Fitting a minibinder to phosphopantetheine adenylyltransferase

A surface that mixes charged, polar and hydrophobic groups poses a chemical problem: a binder must displace water from it while compensating for the hydrogen bonds that water supplied. The site considered here, on phosphopantetheine adenylyltransferase from Bacteroidota, is such a surface.

The target sequence: MEKKAIFAGSFDPFTAGHEHIVRRALCLFDRIIIGVGYNIKKKGFLTTENRVRLIRDVFRGEPRVSAEAYEGLTADFCRRRGVKILLRGLRSVDDFESDRTIDAVNKRLDPEIETFYLFTDPHLGAISSAVVKELYVHGADTARFLPRGIDLKEYL

The starting minibinder, 66 residues long: SDFEEEMEIQKEIEKRILRLLRRGLNGEKLSEEEVEELKELIDNYDGEKSDVKDLFMGLVEEYENQ

The predicted pose of the binder on its target:
Amino acid sequence: MEKKAIFAGSFDPFTAGHEHIVRRALCLFDRIIIGVGYNIKKKGFLTTENRVRLIRDVFRGEPRVSAEAYEGLTADFCRRRGVKILLRGLRSVDDFESDRTIDAVNKRLDPEIETFYLFTDPHLGAISSAVVKELYVHGADTARFLPRGIDLKEYL
Amino acid sequence: SDFEEEMEIQKEIEKRILRLLRRGLNGEKLSEEEVEELKELIDNYDGEKSDVKDLFMGLVEEYENQ
């Protein structure tokens, strides 16, 4: 039976930390769908189309990874794709408490969906989309925080 | 810096959201004021876990219907 997982997030932008989690998870899953969720009420840093394009560029040579946009509940997206496994990264001890609560909420609302957690490599733990965005708007170099070969300007 | 300050603010919003959600998960009935506070916190949250805001709101809707 083919093992599939969804890695869901806003990915505004997708970071080197996100990439690392996905590539490690391929030892566990035959296929990973990166779901780019967006809230139509909130203006993003990158357009949803360009978020998806960036992710597809990162994984161009990896047919086991796909990317697509979705709106609404992540659980509904999982159902539409026939996937019962969500993938998340844990970056710090602080994430343990919050992700424990998030898992309890998910179990209460959508008990058929399980979340698998992978610990982020400690040296990648400070990377976040918010950090990348703030560095970029202040003219700082973001290359170390993005997947190799990604020039953020090409997706703005 | 303003950047570090904003990240700390979002983390505090996240902690408050999660604390309120945990109380409801543990069987406490949140007051109408606490439910409205929770909605406001979730709406203003733009932190690292913002991808699960829909899950948060799903549970808030359950609390409202109690």

All structures were computer models, and every effect on binding was predicted from them rather than measured. The binder faced the target with its first and third helices and the loop preceding the third. Each round compared one replacement with the parent sequence, meaning the best design up to that point.

Round 1 tested D46L. With it in place, predicted binding fell sharply. The binder's D46 lay in the loop without a lasting target contact, and the leucine variant could not be placed reliably, so contacts do not explain the loss. The loop may need a small polar residue to hold its shape.

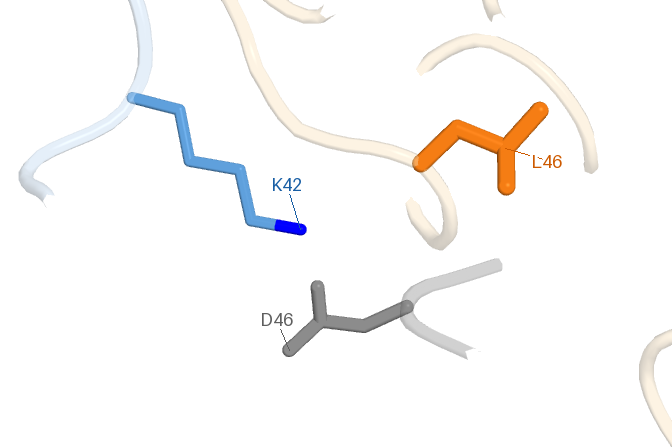
D46L laid onto the earlier design's pose, with the old side chain gray, the new one orange and target K42 blue. In every panel, a dashed line is a polar contact in that particular model; only those that persist from model to model count as bonds in the text.

Round 2 tried E14T, and modelled binding went far down. The binder's E14, in the first helix, had only grazed target S98, and the variant had no dependable binding position. Threonine branches close to the backbone and suits helices poorly, which may have unsettled this stretch. E14 stayed.

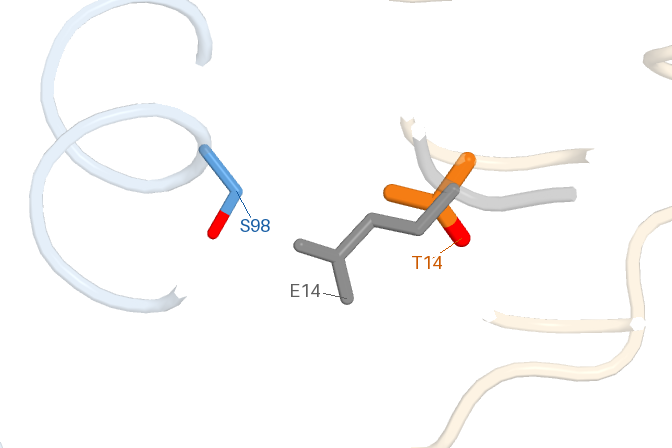
E14T beside target S98.

In round 3, the computed verdict on L55D was greatly improved binding. Leucine in the third helix had rested against target N106, whereas aspartate lay against target T74 and hydrogen-bonded to its side chain and backbone. Binder D54 also gained a hydrogen bond to the backbone of target G72, and binder L59 met target R108. A carboxylate can accept hydrogen bonds from both hydroxyl and backbone NH groups, which probably suited this polar spot. L55D entered the parent sequence.

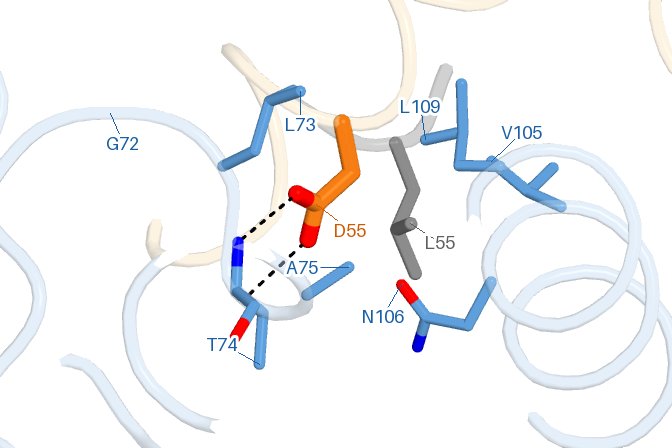
L55D among target G72, L73, T74, A75, V105, N106 and L109.

Round 4 set E33D against the parent sequence, and the two were predicted to bind about equally. Neither acid at this second-helix position kept in touch with the target, so shortening the side chain presumably mattered little. The replacement was not kept.

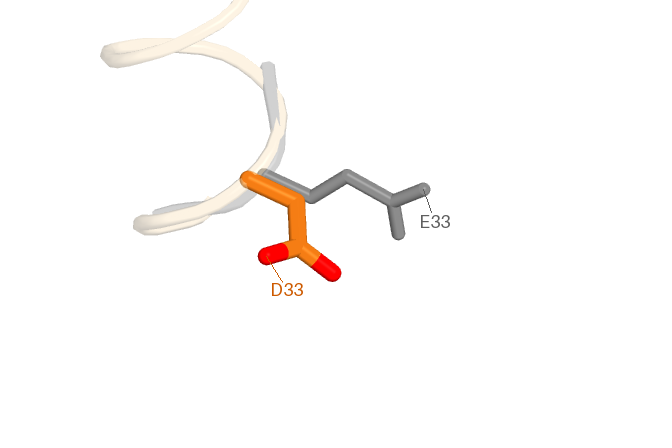
E33D, with no target residue near enough to draw.

With V52L in round 5, predicted engagement with the target remained steady. Both side chains, projecting from the third helix, leaned on target I102, suggesting room for either hydrophobic shape. Binder K49 lost contact with target D95 and S98 but also escaped the like charge of target R88. V52 was retained.

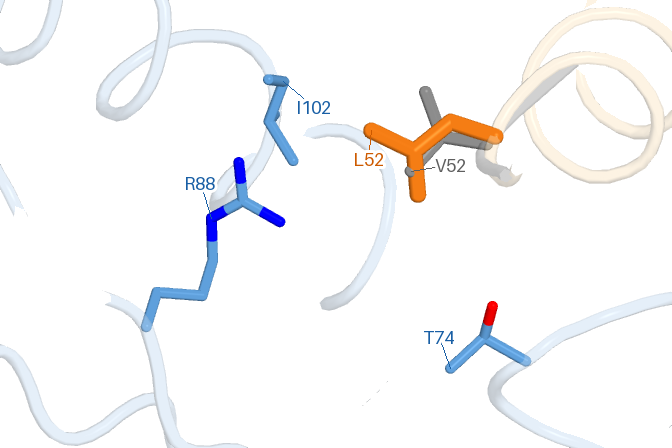
V52L with target T74, R88 and I102.

The D51L replacement in round 6 seemed to hurt predicted binding badly. In the third helix, aspartate had formed a salt bridge with target R88 and a backbone hydrogen bond to target S10. Leucine nestled against target A8, G9 and G37 but made neither polar link, and binder D54 lost its hydrogen bond to target G72. Extra packing apparently could not pay for those losses, and D51 stayed.

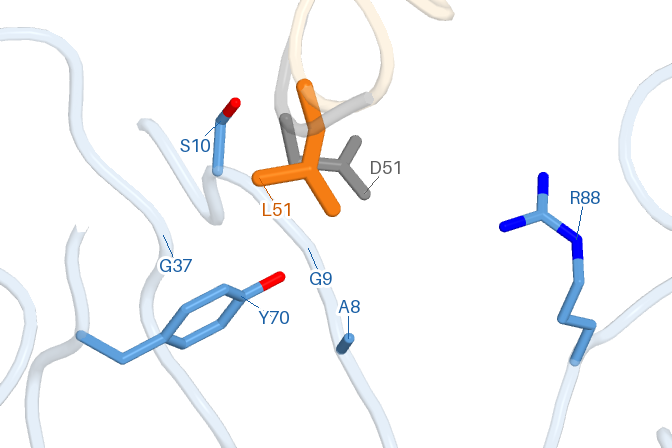
D51L among target A8, G9, S10, G37, Y70 and R88.

With R22L in place for round 7, computed binding stayed level. The binder's first-helix arginine had hydrogen-bonded to target T101, which leucine only brushed. That bond was probably worth little, as is common when water can stand in for the partner. The parent sequence was unchanged.

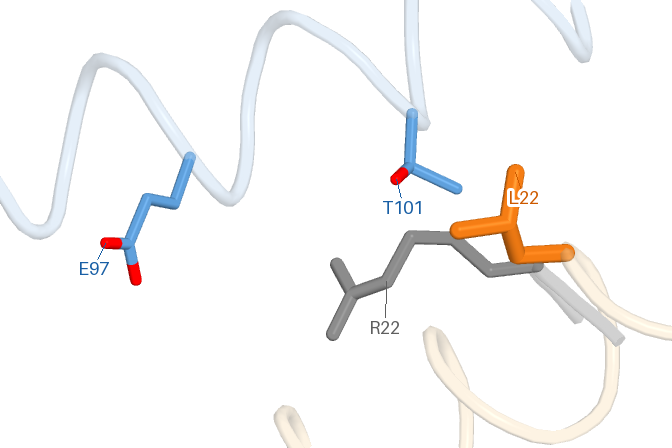
R22L near target E97 and T101.

Round 8 brought K49E, and predicted binding went down steeply. The binder's loop lysine had formed salt bridges with target D95 and D99 despite lying near target R88. Glutamate paired with R88 instead but faced the negative D99, while binder D51 lost its own bridge to R88. The new ion pair seems to have cost more than it supplied, and it was discarded.

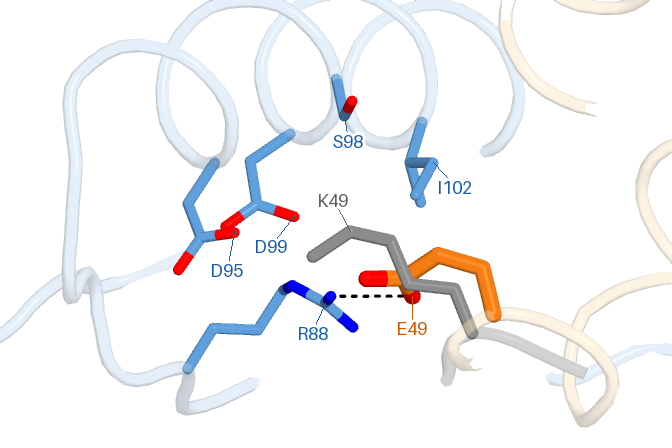
K49E among target R88, D95, S98, D99 and I102.

For F3H in round 9, the verdict was essentially unchanged binding in the model. Near the start of the first helix, phenylalanine had lain against target A130 and E134. Histidine kept the E134 contact and hydrogen-bonded to the A130 backbone. Elsewhere, binder D43 paired with target K41, while binder E4 approached the like-charged target E134. These shifts may have cancelled, and F3 remained.

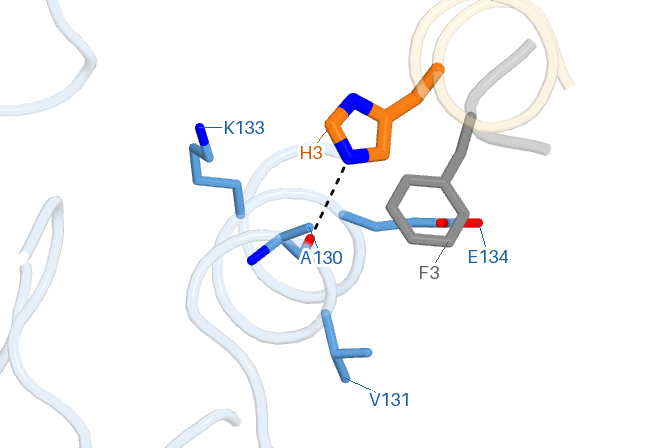
F3H beside target A130, V131, K133 and E134.

Round 10 compared F3Y with the parent sequence, and their expected binding was about the same. Tyrosine traded contact with target A130 for K133 and V137 while keeping E134. Binder S50 gained a hydrogen bond to target S10, but binder E4 again neared target E134. The position appeared to accept various aromatic rings, and phenylalanine was kept.

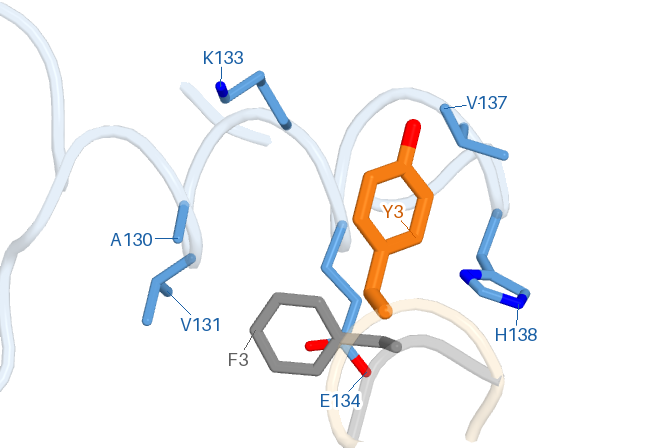
F3Y with target A130, V131, K133, E134, V137 and H138.

In round 11, the G58F variant's modelled engagement faded. Glycine in the third helix had scarcely reached target L73 and L109. Phenylalanine pressed against both, as did binder D55, but the salt bridge between binder D51 and target R88 disappeared. The bulky ring may have nudged the helix out of position, so filling a gap was not enough. G58 stayed.

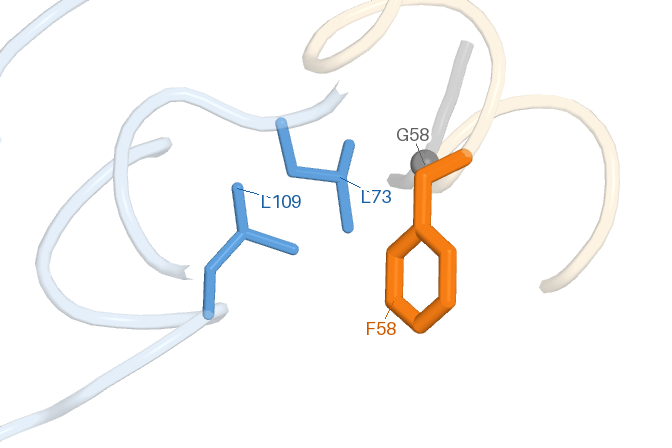
G58F beside target L73 and L109.

Round 12's replacement, E48V, seemed to hurt computed binding. The binder's loop glutamate had made a salt bridge with target R91, which the short, uncharged valine hardly reached. Losing that charge pairing was the likely cause, and E48 was retained.

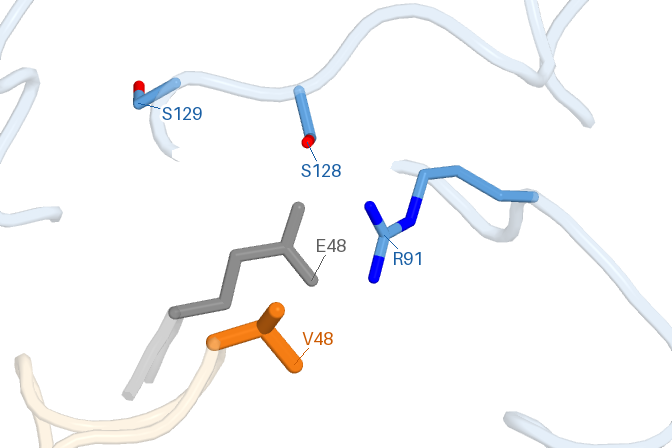
E48V near target R91, S128 and S129.

With K49A in place in round 13, predicted binding fell a long way. Alanine gave up the salt bridges to target D95 and D99 and merely skimmed target I102. Binder D54 and D55 also lost contacts with target G72 and T74, respectively. Since removing the charge and reversing it both did heavy damage, the lysine's reach to the target's acids probably mattered in its own right. K49 stayed.

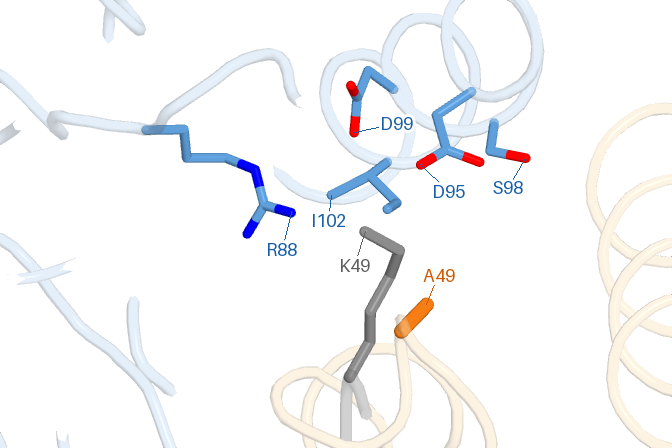
K49A among target R88, D95, S98, D99 and I102.

Round 14 tried E14M, and modelled binding went up. Methionine, like glutamate, made only glancing contact with target S98, and the gains lay elsewhere on the first helix. Binder K11 paired with target D94, binder L21 settled against target T101, and binder R22 hydrogen-bonded to the backbone of target E97. Methionine favors helices, unlike threonine, and dropping a negative charge near an acidic surface may have let the helix seat better. E14M joined L55D in the parent sequence.

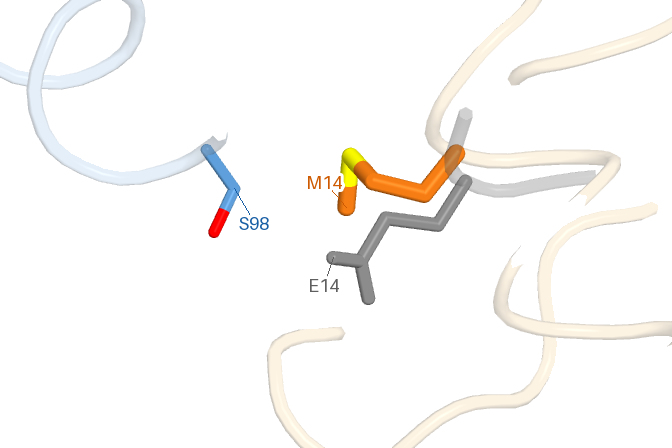
E14M beside target S98.

The predicted verdict on D51Y in round 15 was roughly unchanged binding. Tyrosine replaced the salt bridge to target R88 with a hydrogen bond, preserved the backbone bond to target S10, and spread over target A8, G9 and G37. Set beside the leucine result, this suggests that the polar links mattered more than the negative charge itself. D51 was kept.

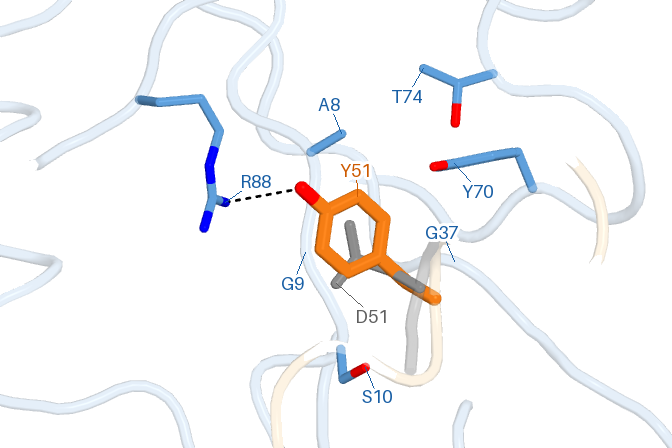
D51Y among target A8, G9, S10, G37, Y70, T74 and R88.

Round 16 weighed D46N against the parent sequence, and they were computed to bind alike. By now binder D46 had a salt bridge to target K42, which asparagine lost at no evident cost. Asparagine resembles aspartate in size and backbone preferences, whereas leucine does not, supporting a role in shaping the loop. D46 remained.

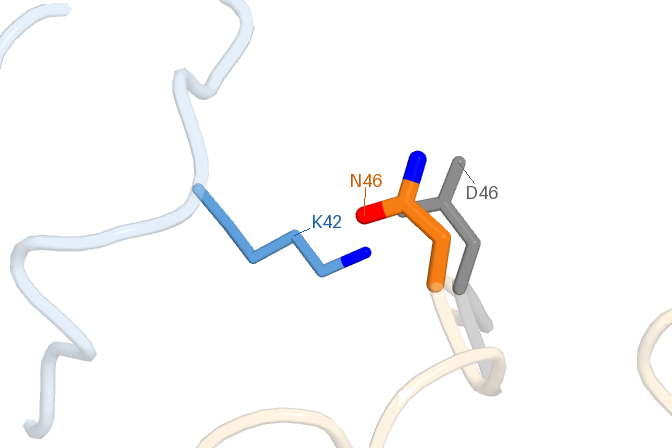
D46N near target K42.

In round 17, the G24I variant's predicted engagement intensified. Glycine in the first helix had made no persistent target contact, and isoleucine only brushed target R108, but neighboring binder L25 gained packing against target V105. Replacing a flexible glycine may have steadied the helix and positioned that neighbor. G24I was carried forward.

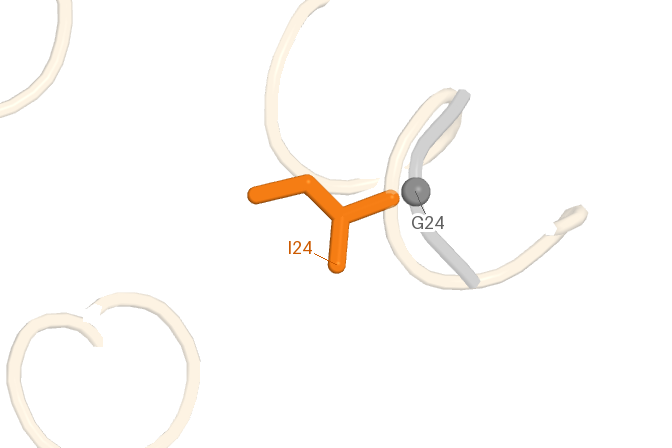
G24I, with no target residue close enough to be shown.

Round 18's L18I seemed to do nothing for predicted binding. Both isomers, in the first helix, sat against target S98 and T101. Isoleucine also reached target E97, and binder M14 settled onto target S98, but these additions apparently offered no net benefit. L18 stayed.

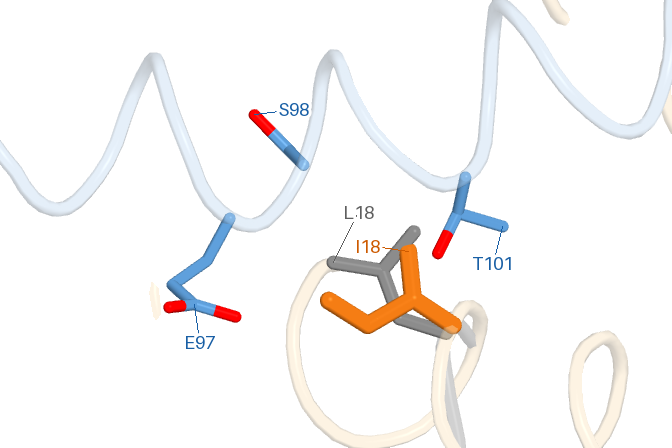
L18I with target E97, S98 and T101.

The best design overall carried E14M, G24I and L55D. It was predicted to bind far better than the starting design, and its interface was modelled with confidence.

Its sequence: SDFEEEMEIQKEIMKRILRLLRRILNGEKLSEEEVEELKELIDNYDGEKSDVKDDFMGLVEEYENQ

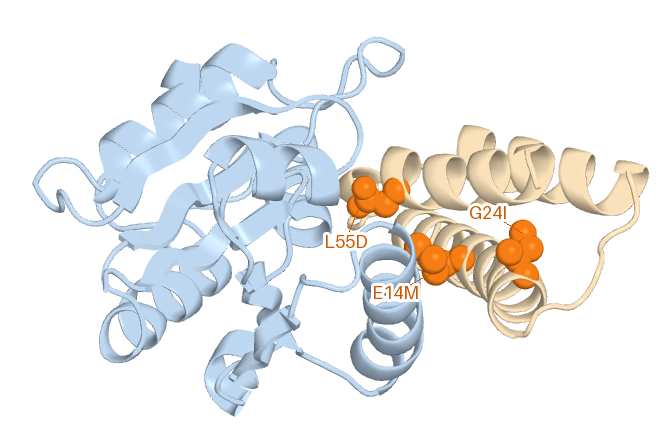
The whole final complex, with the target pale blue, the binder pale orange and the side chains that differ from the start as orange spheres.

The predictions favored a binder with well-placed polar anchors: aspartate at 55 for target T74, lysine at 49 for target D95 and D99, and glutamate at 48 for target R91. At binder position 51, they favored a polar partner for target R88, either aspartate or tyrosine. Around these anchors, binder L18, L21, L25, V52, F56 and L59 laid hydrophobic side chains along the target helix bearing T101, I102 and V105, where the conservative replacements tried changed little.

The models also favored residues that probably supported the binder's shape: methionine at 14, isoleucine over glycine at 24, and a small polar residue at 46. Binder positions 3, 22 and 33 tolerated what was tried. The choices to avoid, by these predictions, were threonine at 14, leucine at 46, a bulky ring at 58, a reversed charge at 49, and purely hydrocarbon side chains in place of the polar anchors.